Mutating a nanobody against a DUF427 domain-containing protein

The target, a DUF427 domain-containing protein: MQAIWNDTVIAESDDTVVVEGNHYFPIDSIKKEYFEKTDMTSFCGWKGMANYYSVTVNGKTNKDCAWYYAEPNDAAMKIKDMVAFWNGVEVK

The starting binder, a 116-residue nanobody (VHH): QLQLVESGGGLVQAGGSLRLSCTASGSLQWIGWFRQGPGKEREFVAVIDSVDGSTYYVDSVKGRFTISRDNAKNTLYLQMNSLKSEDTAVYYCAAALRNSPPREYWGKGTRVTVSS

Predicted structure:
């Protein structure tokens, strides 16, 4: 699986976990130089609190386009710290 | 916007059973039940992954509660057996739409009271 922003692969792994139709990428498979943690959070009642990254490639920023669960609820421990994408990030 | 309508709440004696229903339509990532007891924070009860059908439960209800969905009727169920006084709460149906950020929509809740 690849995650692509602004024509650039920003994460790549054969070991993604699929939950609710979202591919969760291992944290070691992201190209961290493109990622910046933000202060955005959201709450998923069964998975826990999501934290967010923005992704910048060649000066083009997609704000809060990636999420992860640092402290997921027990039912979602299998995706702890793994990264999923939305908001125009291509996953193929 | 997703609309969620719960029903089936009421008063039941400890050891009894109750079945909650929730109507919901749309392409969902997940749908589930949550509850808020008196003076407590809202907590997760049970959820269905709407893409692959997997179910997840909080440990305190495993073996007593069963979540199920009738896709033809767009109806989510929670079968609650062996009810305890600590199950007294307002029960909420909640869901997330596919292809959206992790944002959830909530029903208005249905009250369950378990008397001893």
């Amino acid at each position: 699986m690849q995650a692509i922003w602004n024509d650039t692969v920003i994460a790549e792994s054969d070991d993604t976990v699929v939950v609710e139709g979202n591919h969760y990428f291992p944290i070691d498979s992201i190209k961290k130089e493109y990622f910046e943690k933000t202060d955005m959070t959201s709450f998923c009642g069964w998975k826990g609190m999501a934290n967010y990254y923005s992704v910048t490639v060649n000066g083009k920023t997609n704000k809060d386009c990636a999420w992860y669960y640092a402290e997921p609820n027990d039912a979602a421990m299998k995706i702890k710290d793994m990264v999923a994408f939305w908001n125009g990030v291509e996953v193929k | 916007q997703l609309q969620l309508v719960e029903s089936g709440g009421g008063l039941v004696q400890a050891g009894g059973s109750l079945r909650l229903s929730c109507t919901a339509s749309g392409s969902l990532q997940w749908i589930g039940w949550f509850r808020q007891g008196p003076g407590k924070e809202r907590e997760f009860v049970a959820v269905i992954d709407s893409v692959d059908g997997s179910t997840y439960y909080v440990d305190s209800v495993k073996g007593r509660f069963t979540i199920s969905r009738d896709n033809a009727k767009n109806t989510l169920y929670l079968q609650m057996n062996s009810l305890k006084s600590e199950d007294t709460a307002v029960y909420y149906c909640a869901a997330a739409l596919r292809n959206s950020p992790p944002r959830e929509y909530w029903g208005k809740g249905t009250r369950v009271t378990v008397s001893s």

The target site comprised strand residues V19, N22, S42, F43, C44, K47, A50, Y52 and W67, and loop residues E20, G21, M40, G45, W46, Y69, A75 and W86. All structures and effects on binding were computed, not measured. Numbering runs sequentially along each chain rather than by an antibody scheme, and residues below belong to the nanobody unless assigned to the target. The starting nanobody could not be placed reliably on the target.

1. W30→K with P101→Y was disfavored by the calculation relative to the start. An aromatic ring gave way to a positive charge, and a rigid proline to a bulky phenol. Neither nanobody had a dependable pose, so contacts could not explain the result.

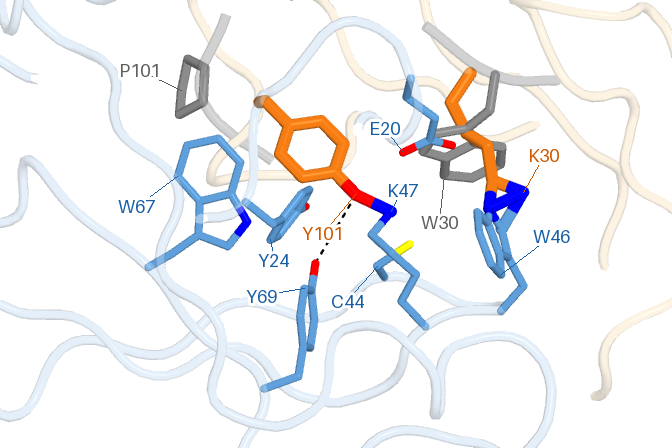
W30→K and P101→Y near target E20, W46 and W67, with old side chains gray, new ones orange and target residues blue. The close-ups each come from a single predicted structure, whose polar contacts are dashed; a bond that most other predictions lack is treated as absent in the text.

2. The calculation was about indifferent to W30→A, S100→T and E104→D, so the start was retained. One mutation removed a large ring and the others were conservative, but the binding mode remained unresolved.

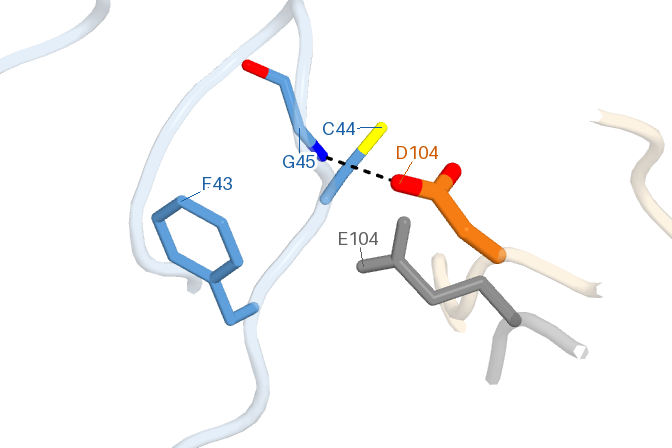
E104→D beside target F43, C44 and G45.

3. Pairing D49→R with P102→W was disfavored. These mutations reversed a charge and added bulk, though with no trustworthy placement the cause stayed unknown.

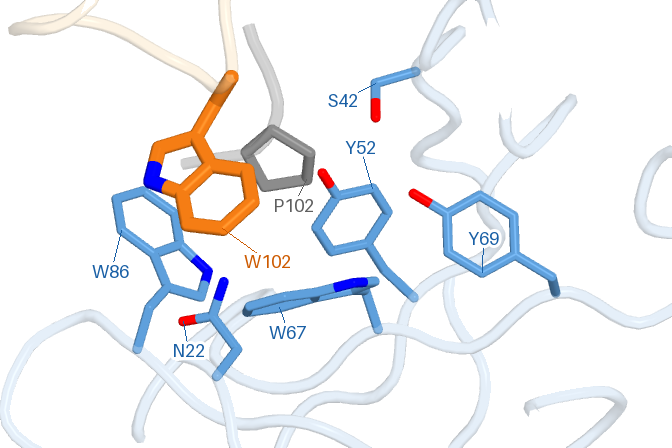
P102→W among target S42, Y52, W67 and Y69.

4. D49→N and E104→W were also disfavored against the start. Both removed a negative charge, but again there were no reliable contacts to interpret.

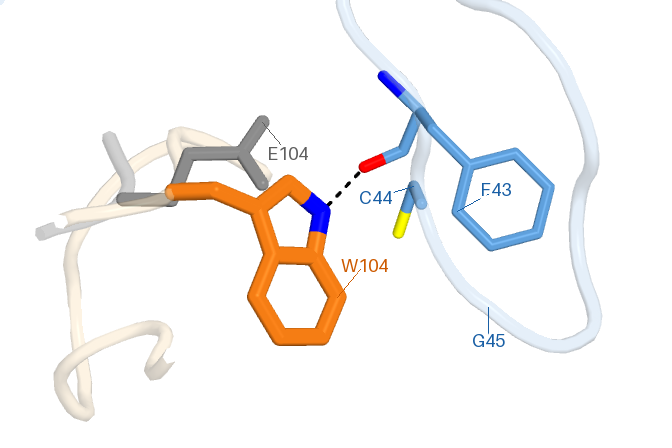
E104→W near target F43, C44 and G45, with the old binder superimposed on the new pose.

5. The calculation favored Q29→A with Y56→I, making this the best design so far. A credible pose emerged, in which A29 lay against target E20 and I56 against target W46. Isoleucine's branched hydrocarbon plausibly suited that tryptophan ring, although neither mutation was tested alone. Both were carried forward.

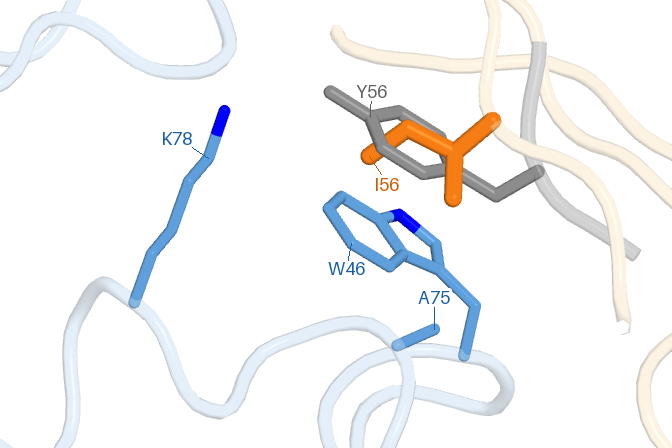
Y56→I with target W46, A75 and K78.

6. Adding W30→G, V51→F and E104→D gave a design favored over design 5. W30 had rested on target E20, C44 and W46, whereas glycine only grazed target E20. F51 covered target E20 and G21, as valine had. D104 kept glutamate's contact with target C44 and its hydrogen bond to the target G45 backbone, and added a backbone-to-backbone bond with target F43. The P102 backbone also gained a bond to target S42. Shorter side chains at 30 and 104 may have let this loop settle closer, but the credit could not be divided. All three mutations entered the best design so far.

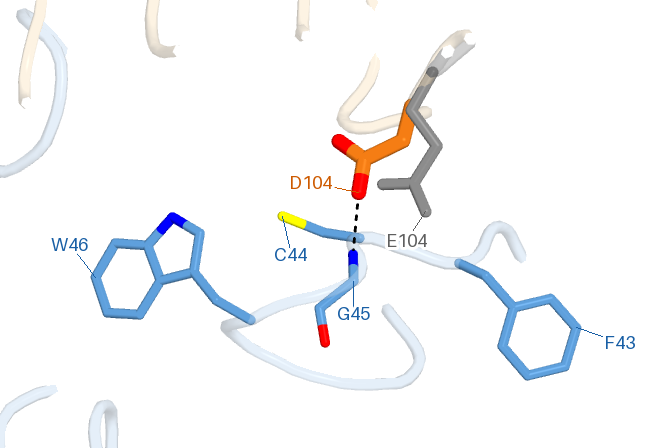
E104→D alongside target F43, C44, G45 and W46.

7. Two reversions, G30→W and I56→Y, together with R103→K, were disfavored relative to design 6. W30 recovered its old contacts, and Y56 stayed on target W46 while hydrogen-bonding to target K78. K103 lost arginine's faint contact with target F43. Elsewhere, P101 left target Y52, and P102 lost both its bond to target S42 and its packing against target W67. Contacts gained at mutated positions were apparently outweighed by losses along the loop, a reason to inspect the whole interface.

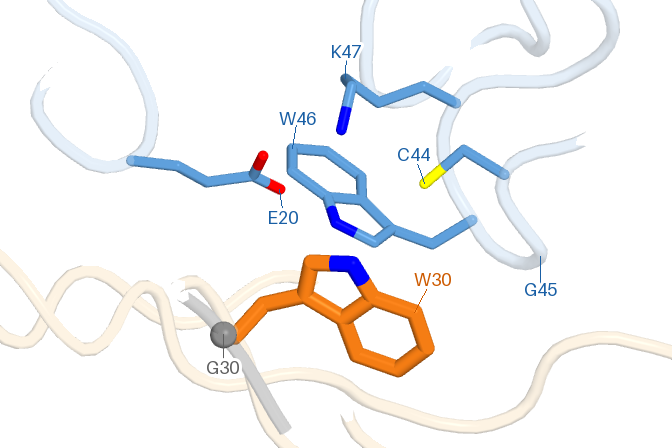
G30→W near target E20, C44 and W46.

8. S100→E plus P102→L was disfavored by the calculation, and the pose became uncertain. S100 had only brushed target W86, but P102 had bonded through its backbone to target S42 and nestled against target W67 and Y69. Proline restricts backbone motion, so leucine may have loosened a useful loop shape. The new charge at 100 could also have contributed.

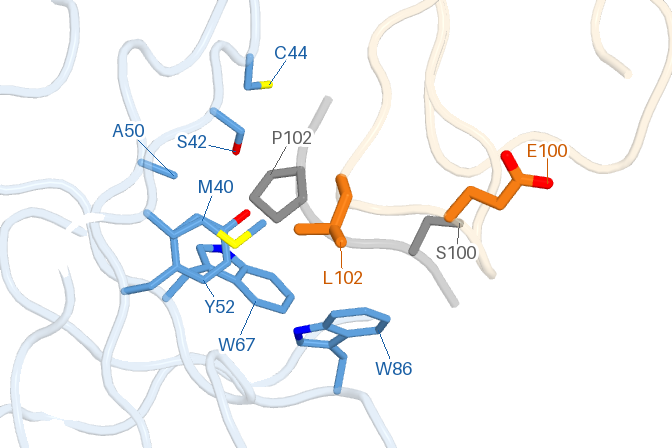
P102→L and S100→E near target S42, W67 and W86, with the variant overlaid on the earlier pose.

9. The calculation strongly disfavored P101→G with R103→F, and no convincing placement remained. P101 had sat against target Y52 and W86, while R103 had hardly reached target F43. Proline rings pack well against aromatic faces, and glycine offers neither that surface nor that stiffness. This was a plausible cause, though inseparable from the mutation at 103.

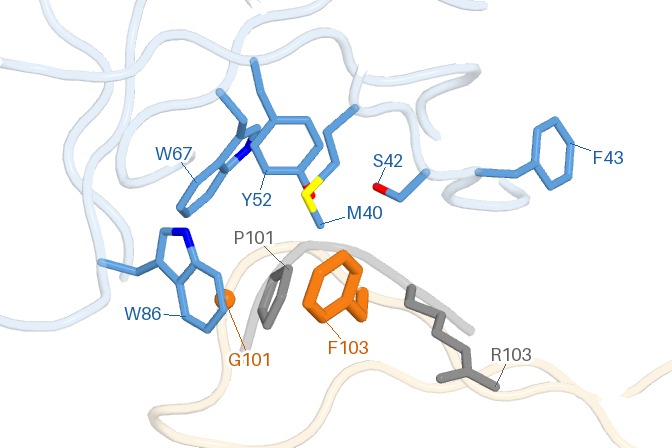
R103→F and P101→G with target F43, Y52 and W86.

10. V47→I, N99→W and D104→N were heavily disfavored, leaving the complex poorly defined. Previously, V47 had contacted target W46, N99 had skimmed target W86, and D104 had engaged target F43, C44 and G45. Asparagine resembles aspartate in shape but generally accepts hydrogen bonds less strongly, which might have mattered at the target backbone. Crowding at 47 or 99 was another possibility.

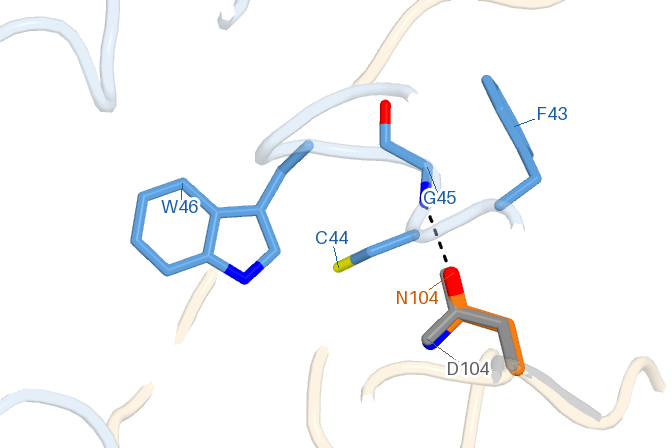
D104→N beside target F43, C44 and G45.

11. Combining F51→D, P101→V and R103→M was disfavored by a wide margin, with no reliable pose. Aspartate put a negative charge where phenylalanine had lain against target E20 and G21, possibly repelling the glutamate. Valine replaced the proline that met target Y52 and W86, while R103 had only its marginal contact with target F43 to lose.

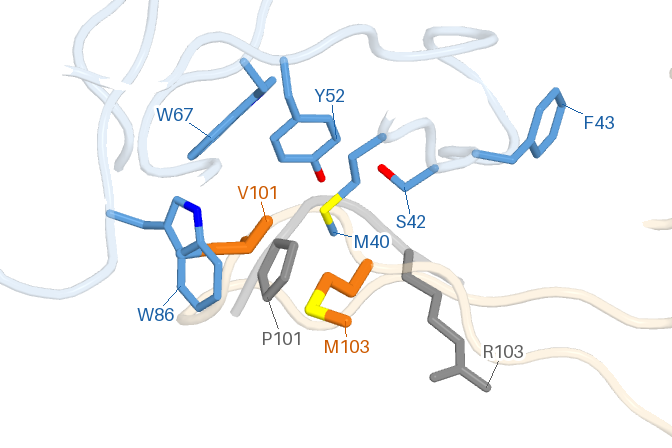
P101→V and R103→M near target F43, Y52 and W86.

12. With A29→V, F51→I and N99→G, the design was disfavored, and design 6 remained the best design so far. V29 lost alanine's light contact with target E20, and G99 grazed target W86 as asparagine had. The clearest difference was at 51, where isoleucine left target E20 and scarcely met target G21. A flat ring may have fitted better over the exposed backbone of that glycine.

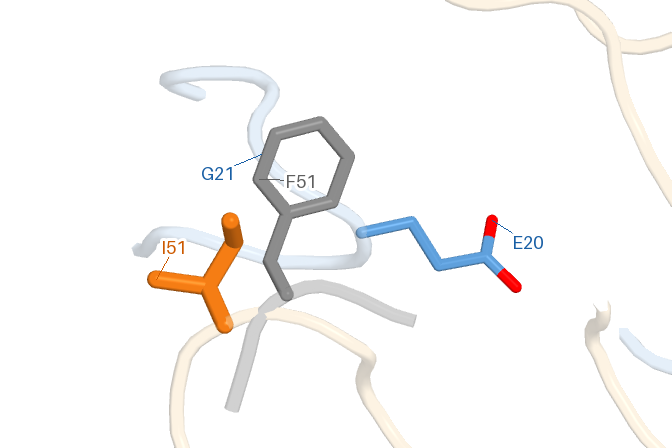
F51→I next to target E20 and G21.

13. A96→Y with S100→G was strongly favored by the calculation and became the best design so far. A96 had made no consistent target contact, whereas tyrosine reached across to pack against target E20 and hydrogen-bond to target E20 and N22. Its hydroxyl can both donate and accept, which suits an acid and an amide. G100 lightly touched target W67 as well as target W86, which serine had brushed. R103 also gained packing with target S42, and W106 with target F43. Tyrosine offered the most visible explanation, but glycine's flexibility may have helped seat the loop.

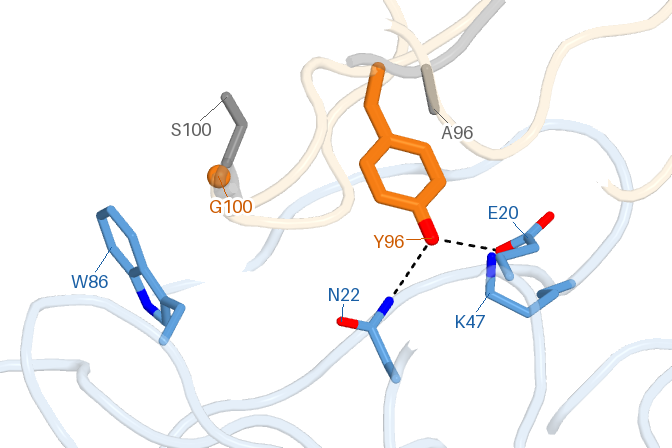
A96→Y and S100→G with target E20, N22 and W86.

14. Against design 13, the calculation sharply disfavored V47→S, D49→G and N99→R, and the placement became unreliable. V47 had offered a nonpolar surface to target W46, and D49 had lain against target E20 while hydrogen-bonding to its backbone. Serine and glycine were probably poor substitutes in those roles. Arginine also added bulk and charge where N99 had just reached target W86.

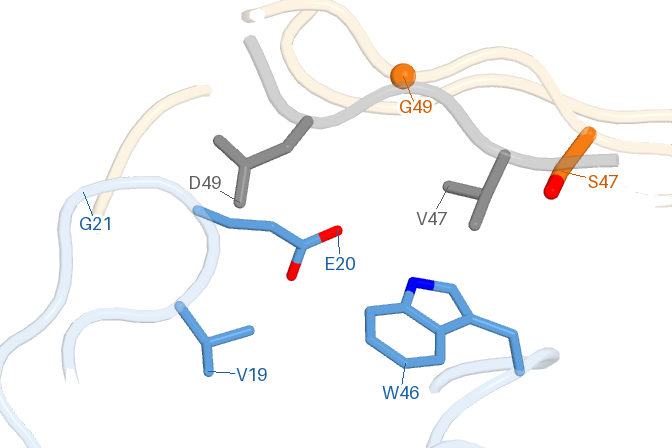
D49→G and V47→S near target E20, G21 and W46.

15. G30→D with D49→G was likewise strongly disfavored and yielded no dependable pose. The D49 side chain that had engaged target E20 was again removed, while an acid replaced the glycine bordering that same glutamate. A lost hydrogen bond, charge repulsion or both could have been responsible.

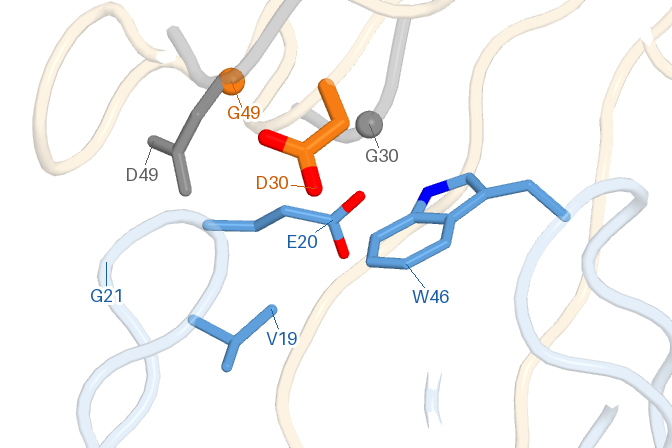
G30→D and D49→G near target E20 and W46, with the variant overlaid on the earlier pose.

16. F51→V and Y96→F were greatly disfavored, and the binding mode was no longer clear. Phenylalanine lacked the hydroxyl with which Y96 could bond to target E20 and N22, and valine offered less surface than F51 to target E20 and G21. V51 had been compatible with a defined pose in design 5, hinting that the hydroxyl mattered, but its effect was not isolated.

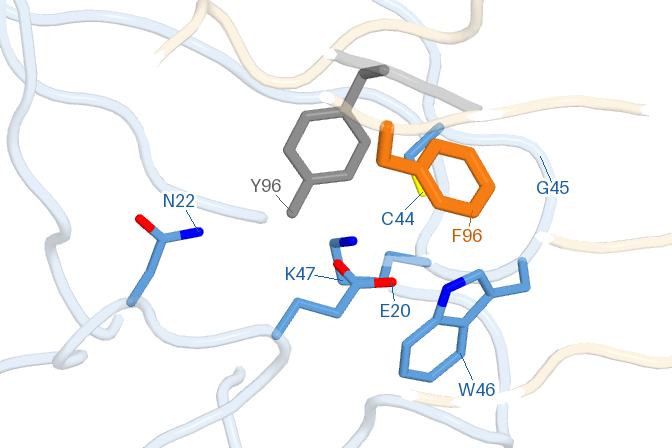
Y96→F with target E20, N22 and C44.

Design 13 was the best overall and was strongly favored over the start, although its predicted interface carried only moderate confidence. It contained Q29→A, W30→G, V51→F, Y56→I, A96→Y, S100→G and E104→D.

Its sequence: QLQLVESGGGLVQAGGSLRLSCTASGSLAGIGWFRQGPGKEREFVAVIDSFDGSTIYVDSVKGRFTISRDNAKNTLYLQMNSLKSEDTAVYYCAAYLRNGPPRDYWGKGTRVTVSS

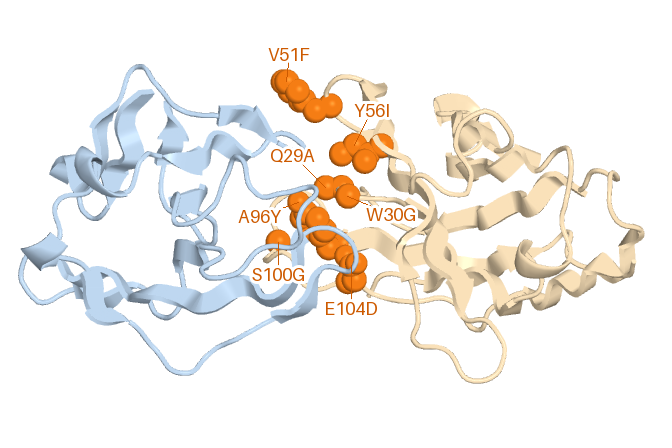
The final complex, with the target pale blue, the nanobody pale orange and side chains that differ from the start as orange spheres.

The predictions favored a binder that engaged three neighboring parts of this target. Around target E20, G21 and N22, they preferred a hydrogen-bonding tyrosine at 96, an aromatic ring at 51 and aspartate at 49 to meet the backbone. Around target W46, they favored nonpolar packing, supplied by F34, F44, V47 and I56. Along target S42 to G45, the preferred loop offered hydrogen bonds from P102 and the short, acidic D104, with packing from R103 and W106. Its prolines also met the adjacent hydrophobic surface, P101 at target M40, Y52 and W86, and P102 at target W67. Glycines at 30 and 100 accompanied this fit.

The calculation disfavored designs that replaced either proline, removed the acid at 49 or 104, dropped the hydroxyl at 96, restored bulk at 30, or put an acid at 30 or 51 beside target E20. Because every design combined mutations, these preferences were inferred from groups rather than established one residue at a time.